# Minibinder design against the flagellar secretion chaperone FliS

A lone tryptophan sits in a helix toward the C-terminal end of FliS, the chaperone that escorts flagellin for export. FliS was the target for an 80-residue helical minibinder, altered one variant at a time. Everything said here about structures and binding came from computed predictions, not measurements.

Target sequence: MRGSLQAYKKVSVDSQLSAASPHKIVQMLMAGAIERLIQGKAAMQQGNIPVKGERLGKALDIIISLRSCLSMEDGGDIAKNLDQLYDFMVNQITQANHKNDPQMLDDVIEIIREIKSAWDQIPPEYHNLTAAEVGI

Starting binder sequence: MSEESEDDKKEKQRKELREYLNDPESRKQLMILQGNPQEKLAERIRKMLNGPEKESLSEEEIKEYREFVESYDQKQKEAQ

Folding the sequences together gives this model.
């Protein structure tokens, strides 16, 4: 909960984010997570433990926030699959940090990039869509 | 031990997600499925401000959280 607001603040300027569509907000969170994972991996490879911890911690906060936003009531099997992938990413980041293993971060970066790529391709007419409008 | 089944499960989940994400109708559903982080955050902040967790917040945190919720609520009114 506190981590969710911190993640929100870390990836945006408040005025821009308060005007942004739901789609844009998620897009910025995903981009922020990817950026921080890449920076954390680089810090890990450089032996910079404080920067690694700070970057991976922020990426973790973002991914937990994205996971907590999932509509499990409406989504059936796809929601379960996405929830499990976010869970895997959380565990992988935690293990990569503990084991100081940069290759474990590569798996996470690949997954979140795939999700973000699809997110970027959602047509603009859906960027403000709500569950009520879809009838789920 | 979940050696082989974990790798197979992970790869199957990835393939299913990729197939889902490549379908234009599924992308519409993904928009709803992933949800609205602003709305979810506003809901959690309201719960925190109206519950026992408020006692663990500083005065500045309470102000920041209240301002976020009020800004979000105003934005929702303007969208109507």
């Amino acid at each position: 909960m506190r981590g969710s607001l911190q993640a929100y603040k870390k990836v945006s300027v408040d005025s821009q984010l308060s005007a942004a569509s739901p789609h844009k907000i998620v897009q910025m969170l995903m981009a922020g997570a990817i950026e921080r994972l890449i920076q954390g991996k680089a810090a890990m490879q450089q032996g910079n433990i404080p920067v690694k911890g700070e970057r991976l911690g922020k990426a973790l906060d973002i991914i937990i926030s994205l996971r907590s936003c999932l509509s499990m009531e409406d989504g059936g099997d796809i929601a379960k699959n996405l929830d499990q992938l976010y869970d895997f990413m959380v565990n992988q980041i935690t293990q990569a940090n503990h084991k100081n293993d940069p290759q474990m971060l590569d798996d996470v970066i690949e997954i979140i990039r795939e999700i973000k790529s699809a997110w970027d391709q959602i047509p603009p007419e859906y960027h403000n869509l709500t569950a009520a409008e879809v009838g789920i | 031990m979940s050696e082989e089944s974990e790798d197979d499960k992970k790869e199957k989940q990835r393939k299913e997600l990729r197939e889902y994400l490549n379908d234009p109708e599924s992308r519409k559903q993904l928009m709803i499925l992933q949800g609205n982080p602003q709305e979810k955050l506003a809901e959690r902040i309201r719960k925190m401000l109206n519950g026992p967790e408020k006692e663990s917040l500083s005065e500045e945190e309470i102000k920041e959280y209240r301002e976020f919720v009020e800004s979000y609520d105003q934005k929702q009114k303007e969208a109507q």

Each variant was built on the working design, the best one up to that point, and compared with it. Substitutions are always in the binder, and target residues are marked as such.

1. M31L/L33K changed two hydrophobic residues in helix 2. The starting design had no reliable placement on FliS, so neither had known partners. The predicted affinity conferred by the pair roughly equalled that of the working design. The variant also lacked a trustworthy pose and was set aside.

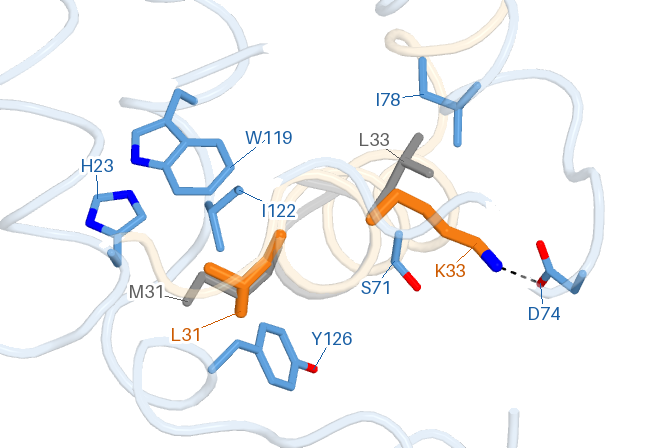
M31L/L33K near target H23, S71, I78 and W119, with old side chains in gray, new ones in orange and target residues in blue. Here and below, any dashes link polar atoms that lie close in one sampled model; some don't hold up in repeat predictions, and the text doesn't count them.

2. R14Q/K28Y removed positive charges from helices 1 and 2, where no contacts could yet be assigned. The predicted effect on binding was negative. The pose remained uncertain, leaving no structural explanation, and the pair was dropped.

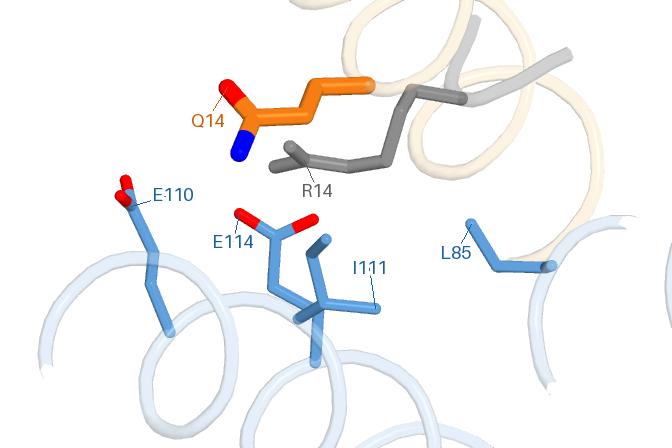
R14Q with target L85, E110, I111 and E114.

3. K40H/F68L replaced a lysine in helix 3 and a phenylalanine in helix 5, both without established partners. With this variant, binding was expected to stay about level with the working design. No dependable complex emerged, and neither change was kept.

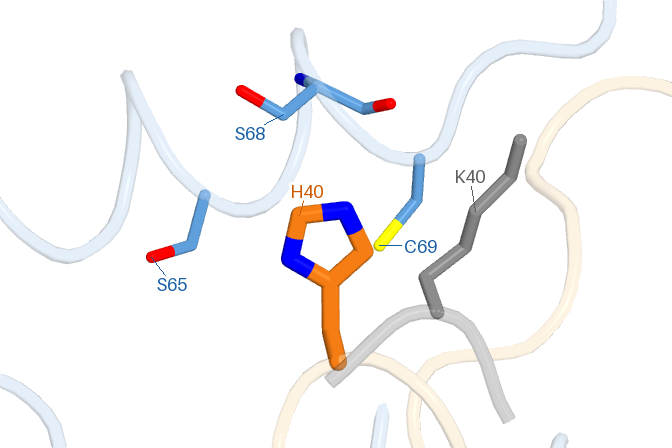
K40H with target S65, S68 and C69.

4. Q38H/M48I altered two helix 3 residues whose contacts were likewise unknown. The modelled affinity about matched that of the working design. The binder's placement was still unresolved, and the starting sequence stayed.

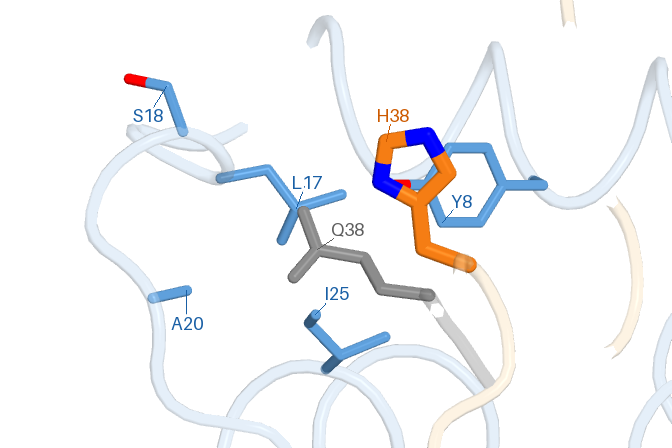
Q38H with target Y8, L17, S18, A20 and I25.

5. K10E/L33V reversed a charge in helix 1 and shortened a leucine in helix 2, neither with defined contacts. The computed effect on binding was positive, and this became the working design. A credible pose now appeared. E10 lay against target F88 and I111. V33 packed against target G75, I78 and A79, and its backbone hydrogen-bonded to that of target S71. A compact hydrophobic side chain may suit this close approach to the target's main chain, although the gain could not be assigned to either substitution.

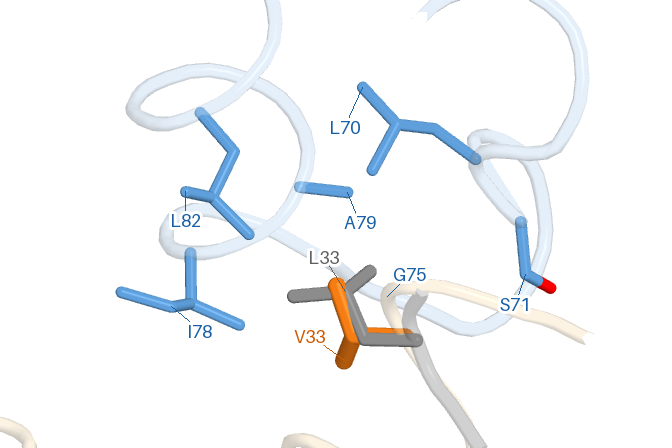
L33V with target S71, G75, I78 and A79.

6. M31R put a charge in helix 2, where methionine touched target P22, H23, W119 and H127. Binding was expected to remain about level with the working design. Arginine kept target H23, W119 and H127 and reached I122 and Y126 in place of P22, while binder R14 and K28 lost their packing with target E110 and L129, respectively. Its long aliphatic stem probably stood in for methionine. It was not adopted.

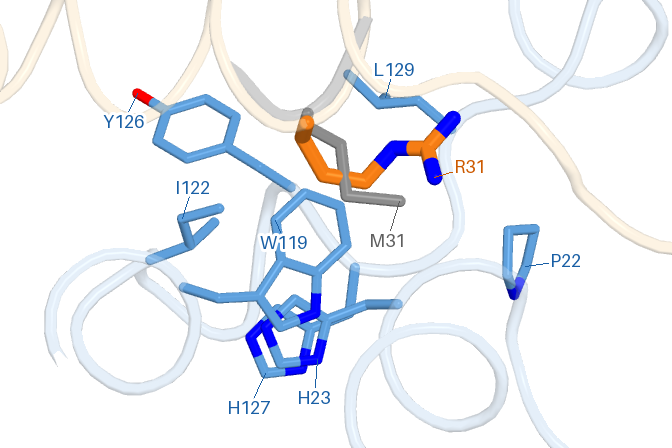
M31R with target P22, H23, W119, Y126 and H127.

7. L30F enlarged a helix 2 residue that rested on target A118, W119 and I122. The predicted affinity was about equal to that of the working design. The ring retained those partners and added target L82, so the hydrophobic patch seemed to have room for it without rewarding it here. Leucine stayed.

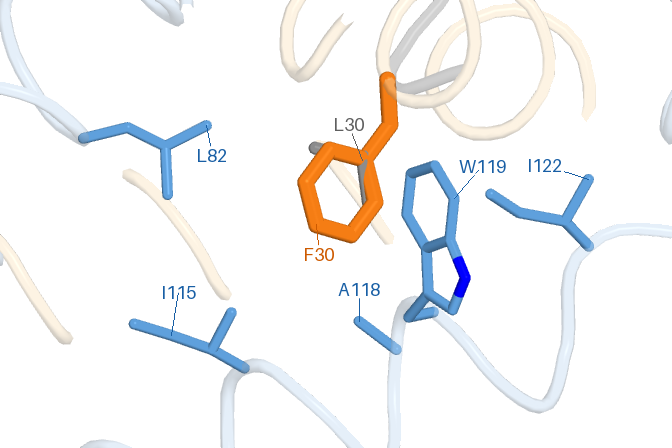
L30F with target L82, A118, W119 and I122.

8. L30F/E64F combined that substitution with one in helix 5. L30 touched target A118, W119 and I122, and E64 formed a salt bridge with target K9. The predicted effect on binding was positive, and both were carried forward. In a shifted pose, F30 reached target I78 and L82 as well as leucine's partners, and F64 lay on target M28. Binder L21 gained target I78, and binder N36 moved from target P22 to T130 and A131. Since L30F alone had been neutral, the gain presumably needed E64F, either by itself or together with the ring at 30.

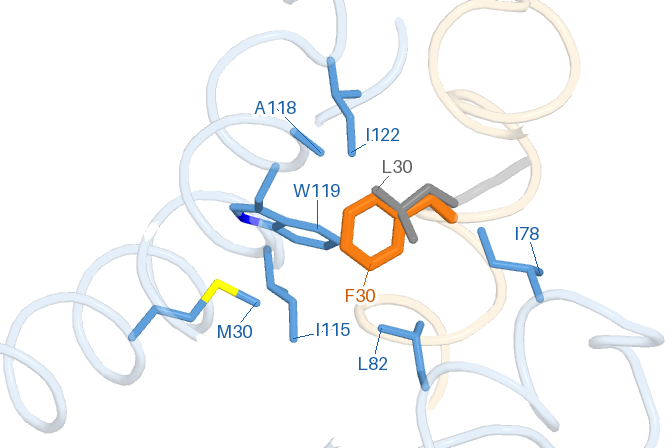
L30F with target I78, L82, A118, W119 and I122.

9. Q34A/I45M changed helices 2 and 3. Q34 packed against target V26, L70, Y86 and W119, and hydrogen-bonded to target Y86 and the backbone of L66. I45 touched target I25. Binding was expected to decrease relative to the working design, and the pair was discarded. A34 kept only target W119, and M45 found no consistent partner. Losing a glutamine that satisfied polar groups in a hydrophobic pocket was a plausible cause, but the change at 45 may also have contributed.

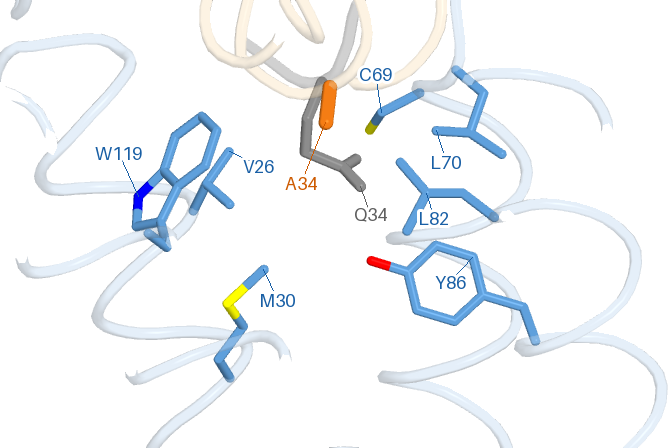
Q34A with target V26, L70, Y86 and W119.

10. Q13R/Y65H altered helices 1 and 5. Q13 hydrogen-bonded to target Q84 and packed against it and L85, while Y65 covered target I25 and M28. The predicted affinity trailed that of the working design, which was retained. R13 held target Q84 but not L85, H65 made no lasting contact, and the pose moved. The smaller, more polar histidine may have covered the hydrophobic surface poorly, though neither change was tested alone.

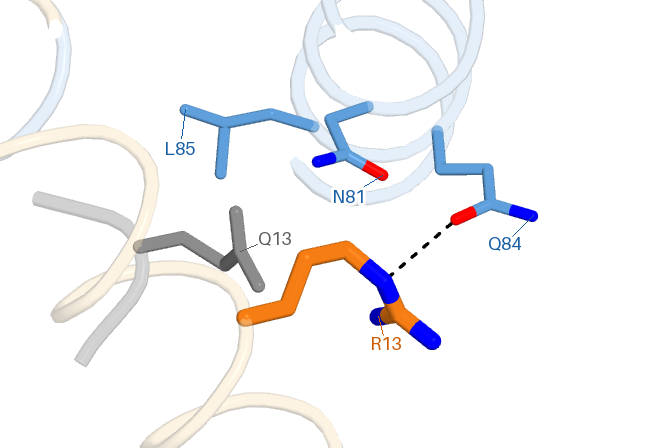
Q13R with target N81, Q84 and L85.

11. R14Y replaced a helix 1 arginine that formed salt bridges with target E110 and E114 and packed against target L85, E110 and I111. The modelled effect on binding was negative, so arginine stayed. Tyrosine touched target L85 and hydrogen-bonded to E114, but the salt bridges were gone, and in the shifted pose binder L21 and F30 left target I78. This acidic patch appeared to favor a positive charge, consistent with the earlier decline for R14Q/K28Y.

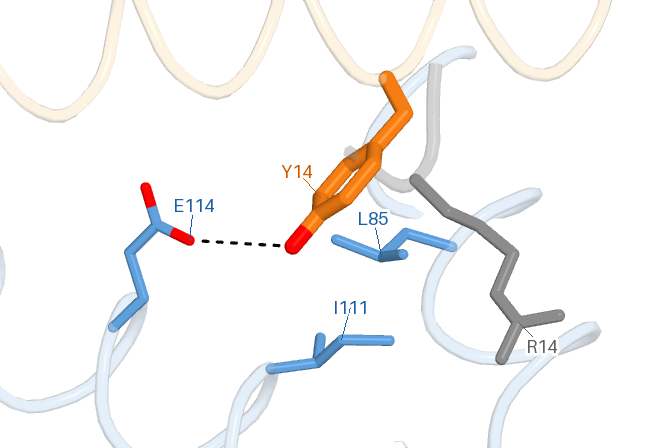
R14Y with target L85, I111 and E114, the old binder overlaid on the new pose.

12. M31R was tried on the working design that now carried F30 and F64. Here methionine touched target P22, H23, W119, I122, Y126 and H127. Binding was expected to decrease, and methionine was kept. Arginine lost target P22 and H23 while hydrogen-bonding to the backbones of target Y126 and L129. The pose shifted, and binder L21 and F30 again parted from target I78. Arginine had been tolerated in variant 6, so its cost probably depended on the surroundings: methionine now had more extensive packing to lose.

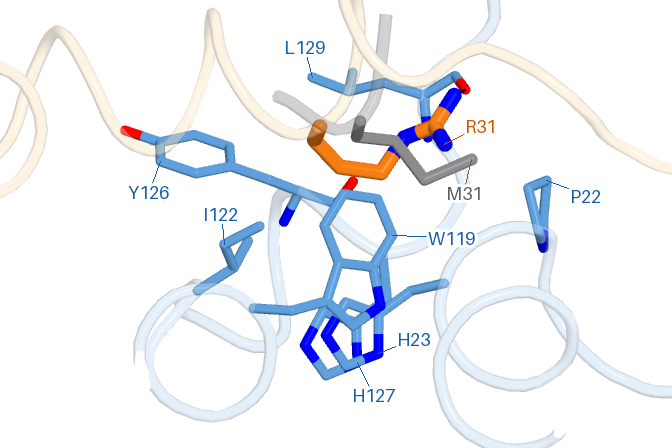
M31R with target P22, H23, W119, Y126 and L129.

13. P37N/F64E replaced a loop proline lying against target C69 and S71, and restored glutamate where F64 touched target M28. The predicted affinity exceeded that of the working design, and the variant took its place. N37 only grazed target C69, and E64 still packed against target M28. Elsewhere, binder E16, R18 and I45 gained contacts with target N81, E114 and L29, respectively. The substituted residues' own contacts did not explain the gain, though a more flexible loop may have let the helices settle. An aromatic ring at 64 was evidently dispensable in this setting.

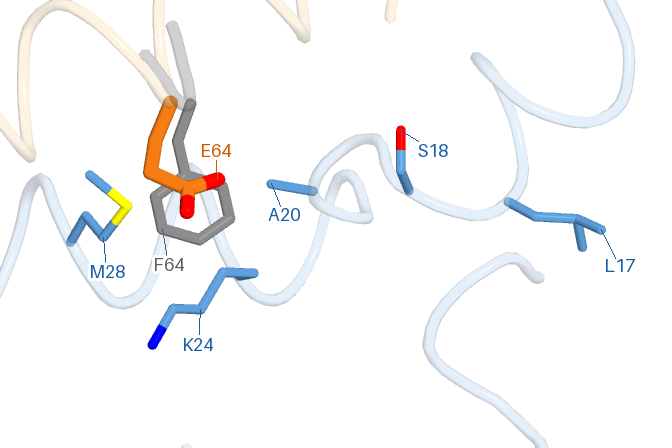
F64E with target A20, K24 and M28.

14. Q38L/F68I changed helices 3 and 5. Both old residues touched target P22, and F68 also met target I25. The predicted effect on binding was strongly negative, and the pair was rejected. L38 stayed on target P22, while I68 lay against target I25 and M28 without reaching P22. Binder I32, M48 and E61 lost target V134, L29 and M28, respectively. Replacing a flat ring with a branched side chain may have disturbed the wider packing, but Q38L could have shared the blame.

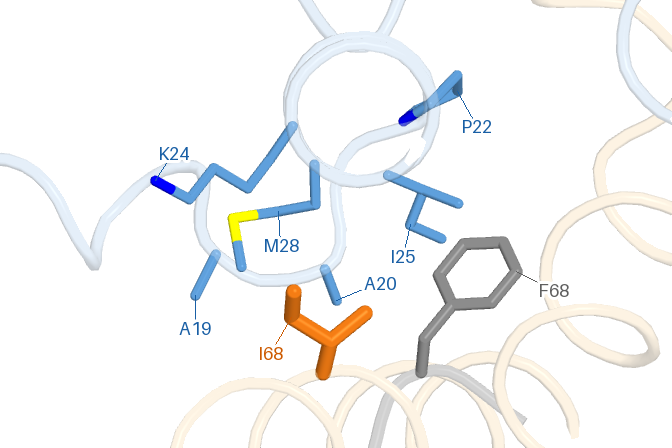
F68I with target P22, I25 and M28.

15. E53Q neutralized a helix 4 glutamate that packed against target K58. Binding was expected to increase, and the variant became the working design. Glutamine hydrogen-bonded to target R36 and the backbone of K58, and packed against target K58 and I62. Some contacts elsewhere were exchanged, with binder Q34 gaining target L70 and binder E16 losing target N81. An amide can donate as well as accept hydrogen bonds, which likely suited this spot better than a carboxylate despite the basic neighbors.

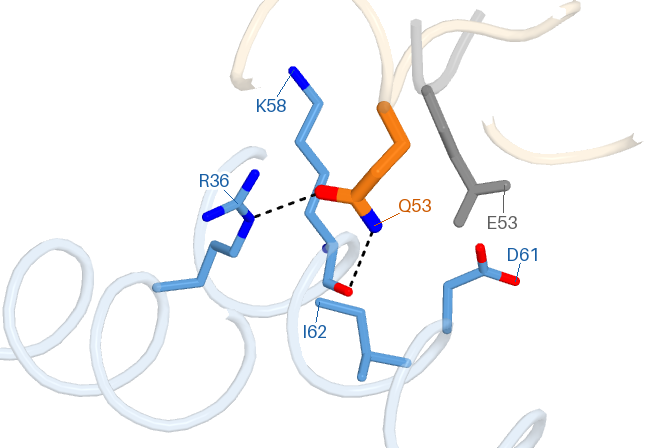
E53Q with target R36, K58, D61 and I62.

16. V33H/L41F placed rings in helices 2 and 3. V33 touched target G75, I78 and A79 and shared a backbone hydrogen bond with target S71, while L41 touched target P22, I25, V26 and C69. The predicted affinity fell far below that of the working design, and neither change was kept. H33 still bonded to target S71 but lost G75 and I78. F41 traded target P22 and I25 for L29, and binder Q53 lost its bond to target R36. Both rings may have fitted poorly where aliphatic residues had nestled.

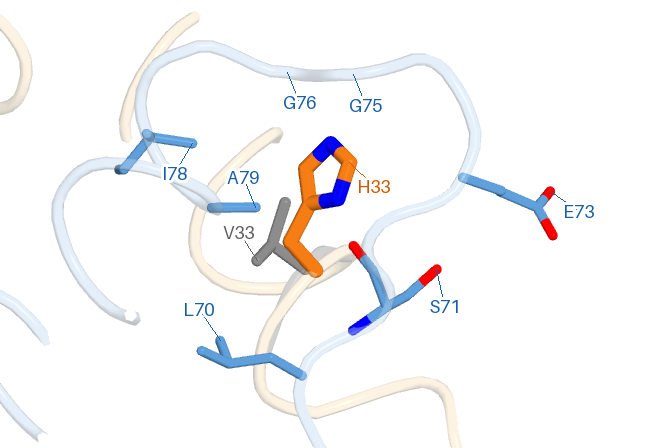
V33H with target S71, G75, I78 and A79.

17. G35Y added a large side chain to helix 2, where glycine only brushed target P22, V26 and W119. The computed effect on binding was strongly negative, so glycine stayed. Tyrosine packed against those residues and target H23, and binder I32 gained contacts near the target's C-terminus. However, binder F30 lost target I122, R18 its packing with target E114, and Q29 its bond to the backbone of target D74. The ring probably acted as a wedge where the helix needed to lie close.

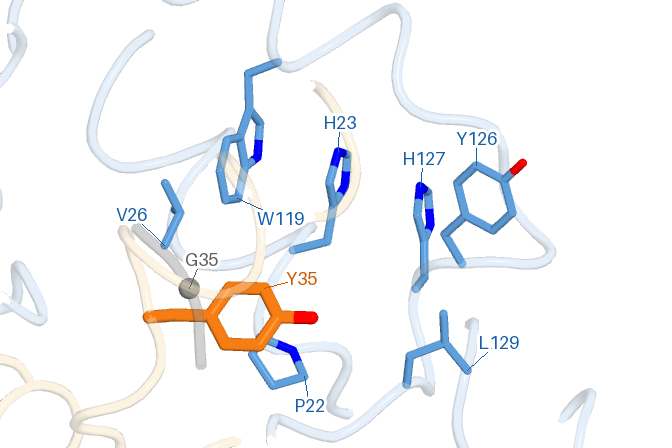
G35Y with target P22, H23, V26 and W119.

18. R27T/L41F changed helices 2 and 3. R27 hydrogen-bonded to target Q121, and L41 touched target P22, I25, V26 and C69. Binding was expected to decrease, and the working design was retained. T27 packed against target I122 and Y126 without the hydrogen bond. F41 again gave up target P22 and I25 for L29, and binder I45 again lost target L29. That recurrence suggested that the ring displaced its neighbor, although L41F was never tested alone.

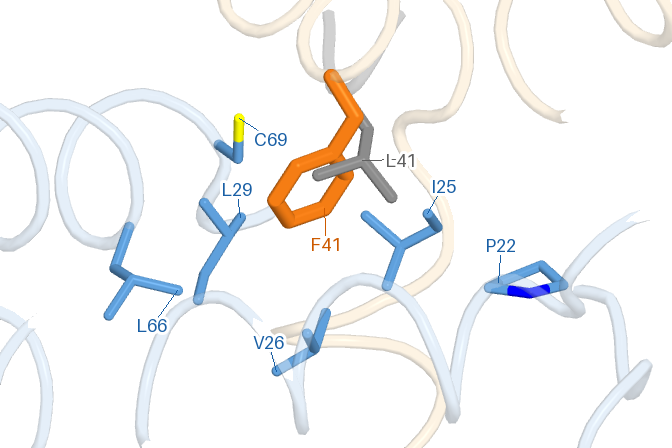
L41F with target P22, I25, V26, L29 and C69.

The best design overall was variant 15, which differed from the start by K10E/L30F/L33V/P37N/E53Q. It was predicted to bind far better than the starting design, with a confidently modelled interface.

Final binder sequence: MSEESEDDKEEKQRKELREYLNDPESRKQFMIVQGNNQEKLAERIRKMLNGPQKESLSEEEIKEYREFVESYDQKQKEAQ

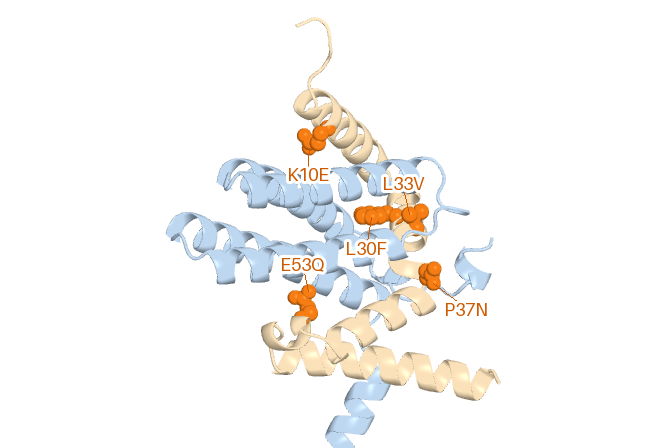
The final complex, with the target in pale blue, the binder in pale orange and side chains that differ from the start as orange spheres.

The predictions favored a binder whose helix 2 lay close against the hydrophobic surface around target W119. That meant phenylalanine or leucine at 30, methionine at 31, a compact valine at 33 and glycine at 35. Glutamine at 34 supplied hydrogen bonds to target Y86 and the L66 backbone. Binder L41, I45, M48, Y65 and F68 covered the neighboring patch formed by target P22, I25, V26, M28 and L29. Around these surfaces, the models favored arginine at 14 facing target E110 and E114, and a neutral amide at 53 beside target R36 and K58.

The clearest things to avoid were bulk at 35 and loss of the positive charge at 14, while arginine at 31 was at best neutral. Paired substitutions gave less certain warnings against rings at 33 and 41, and against shrinking 34, 65 or 68. Added contacts at one position did not ensure better predicted binding, particularly when the rest of the interface loosened to accommodate them.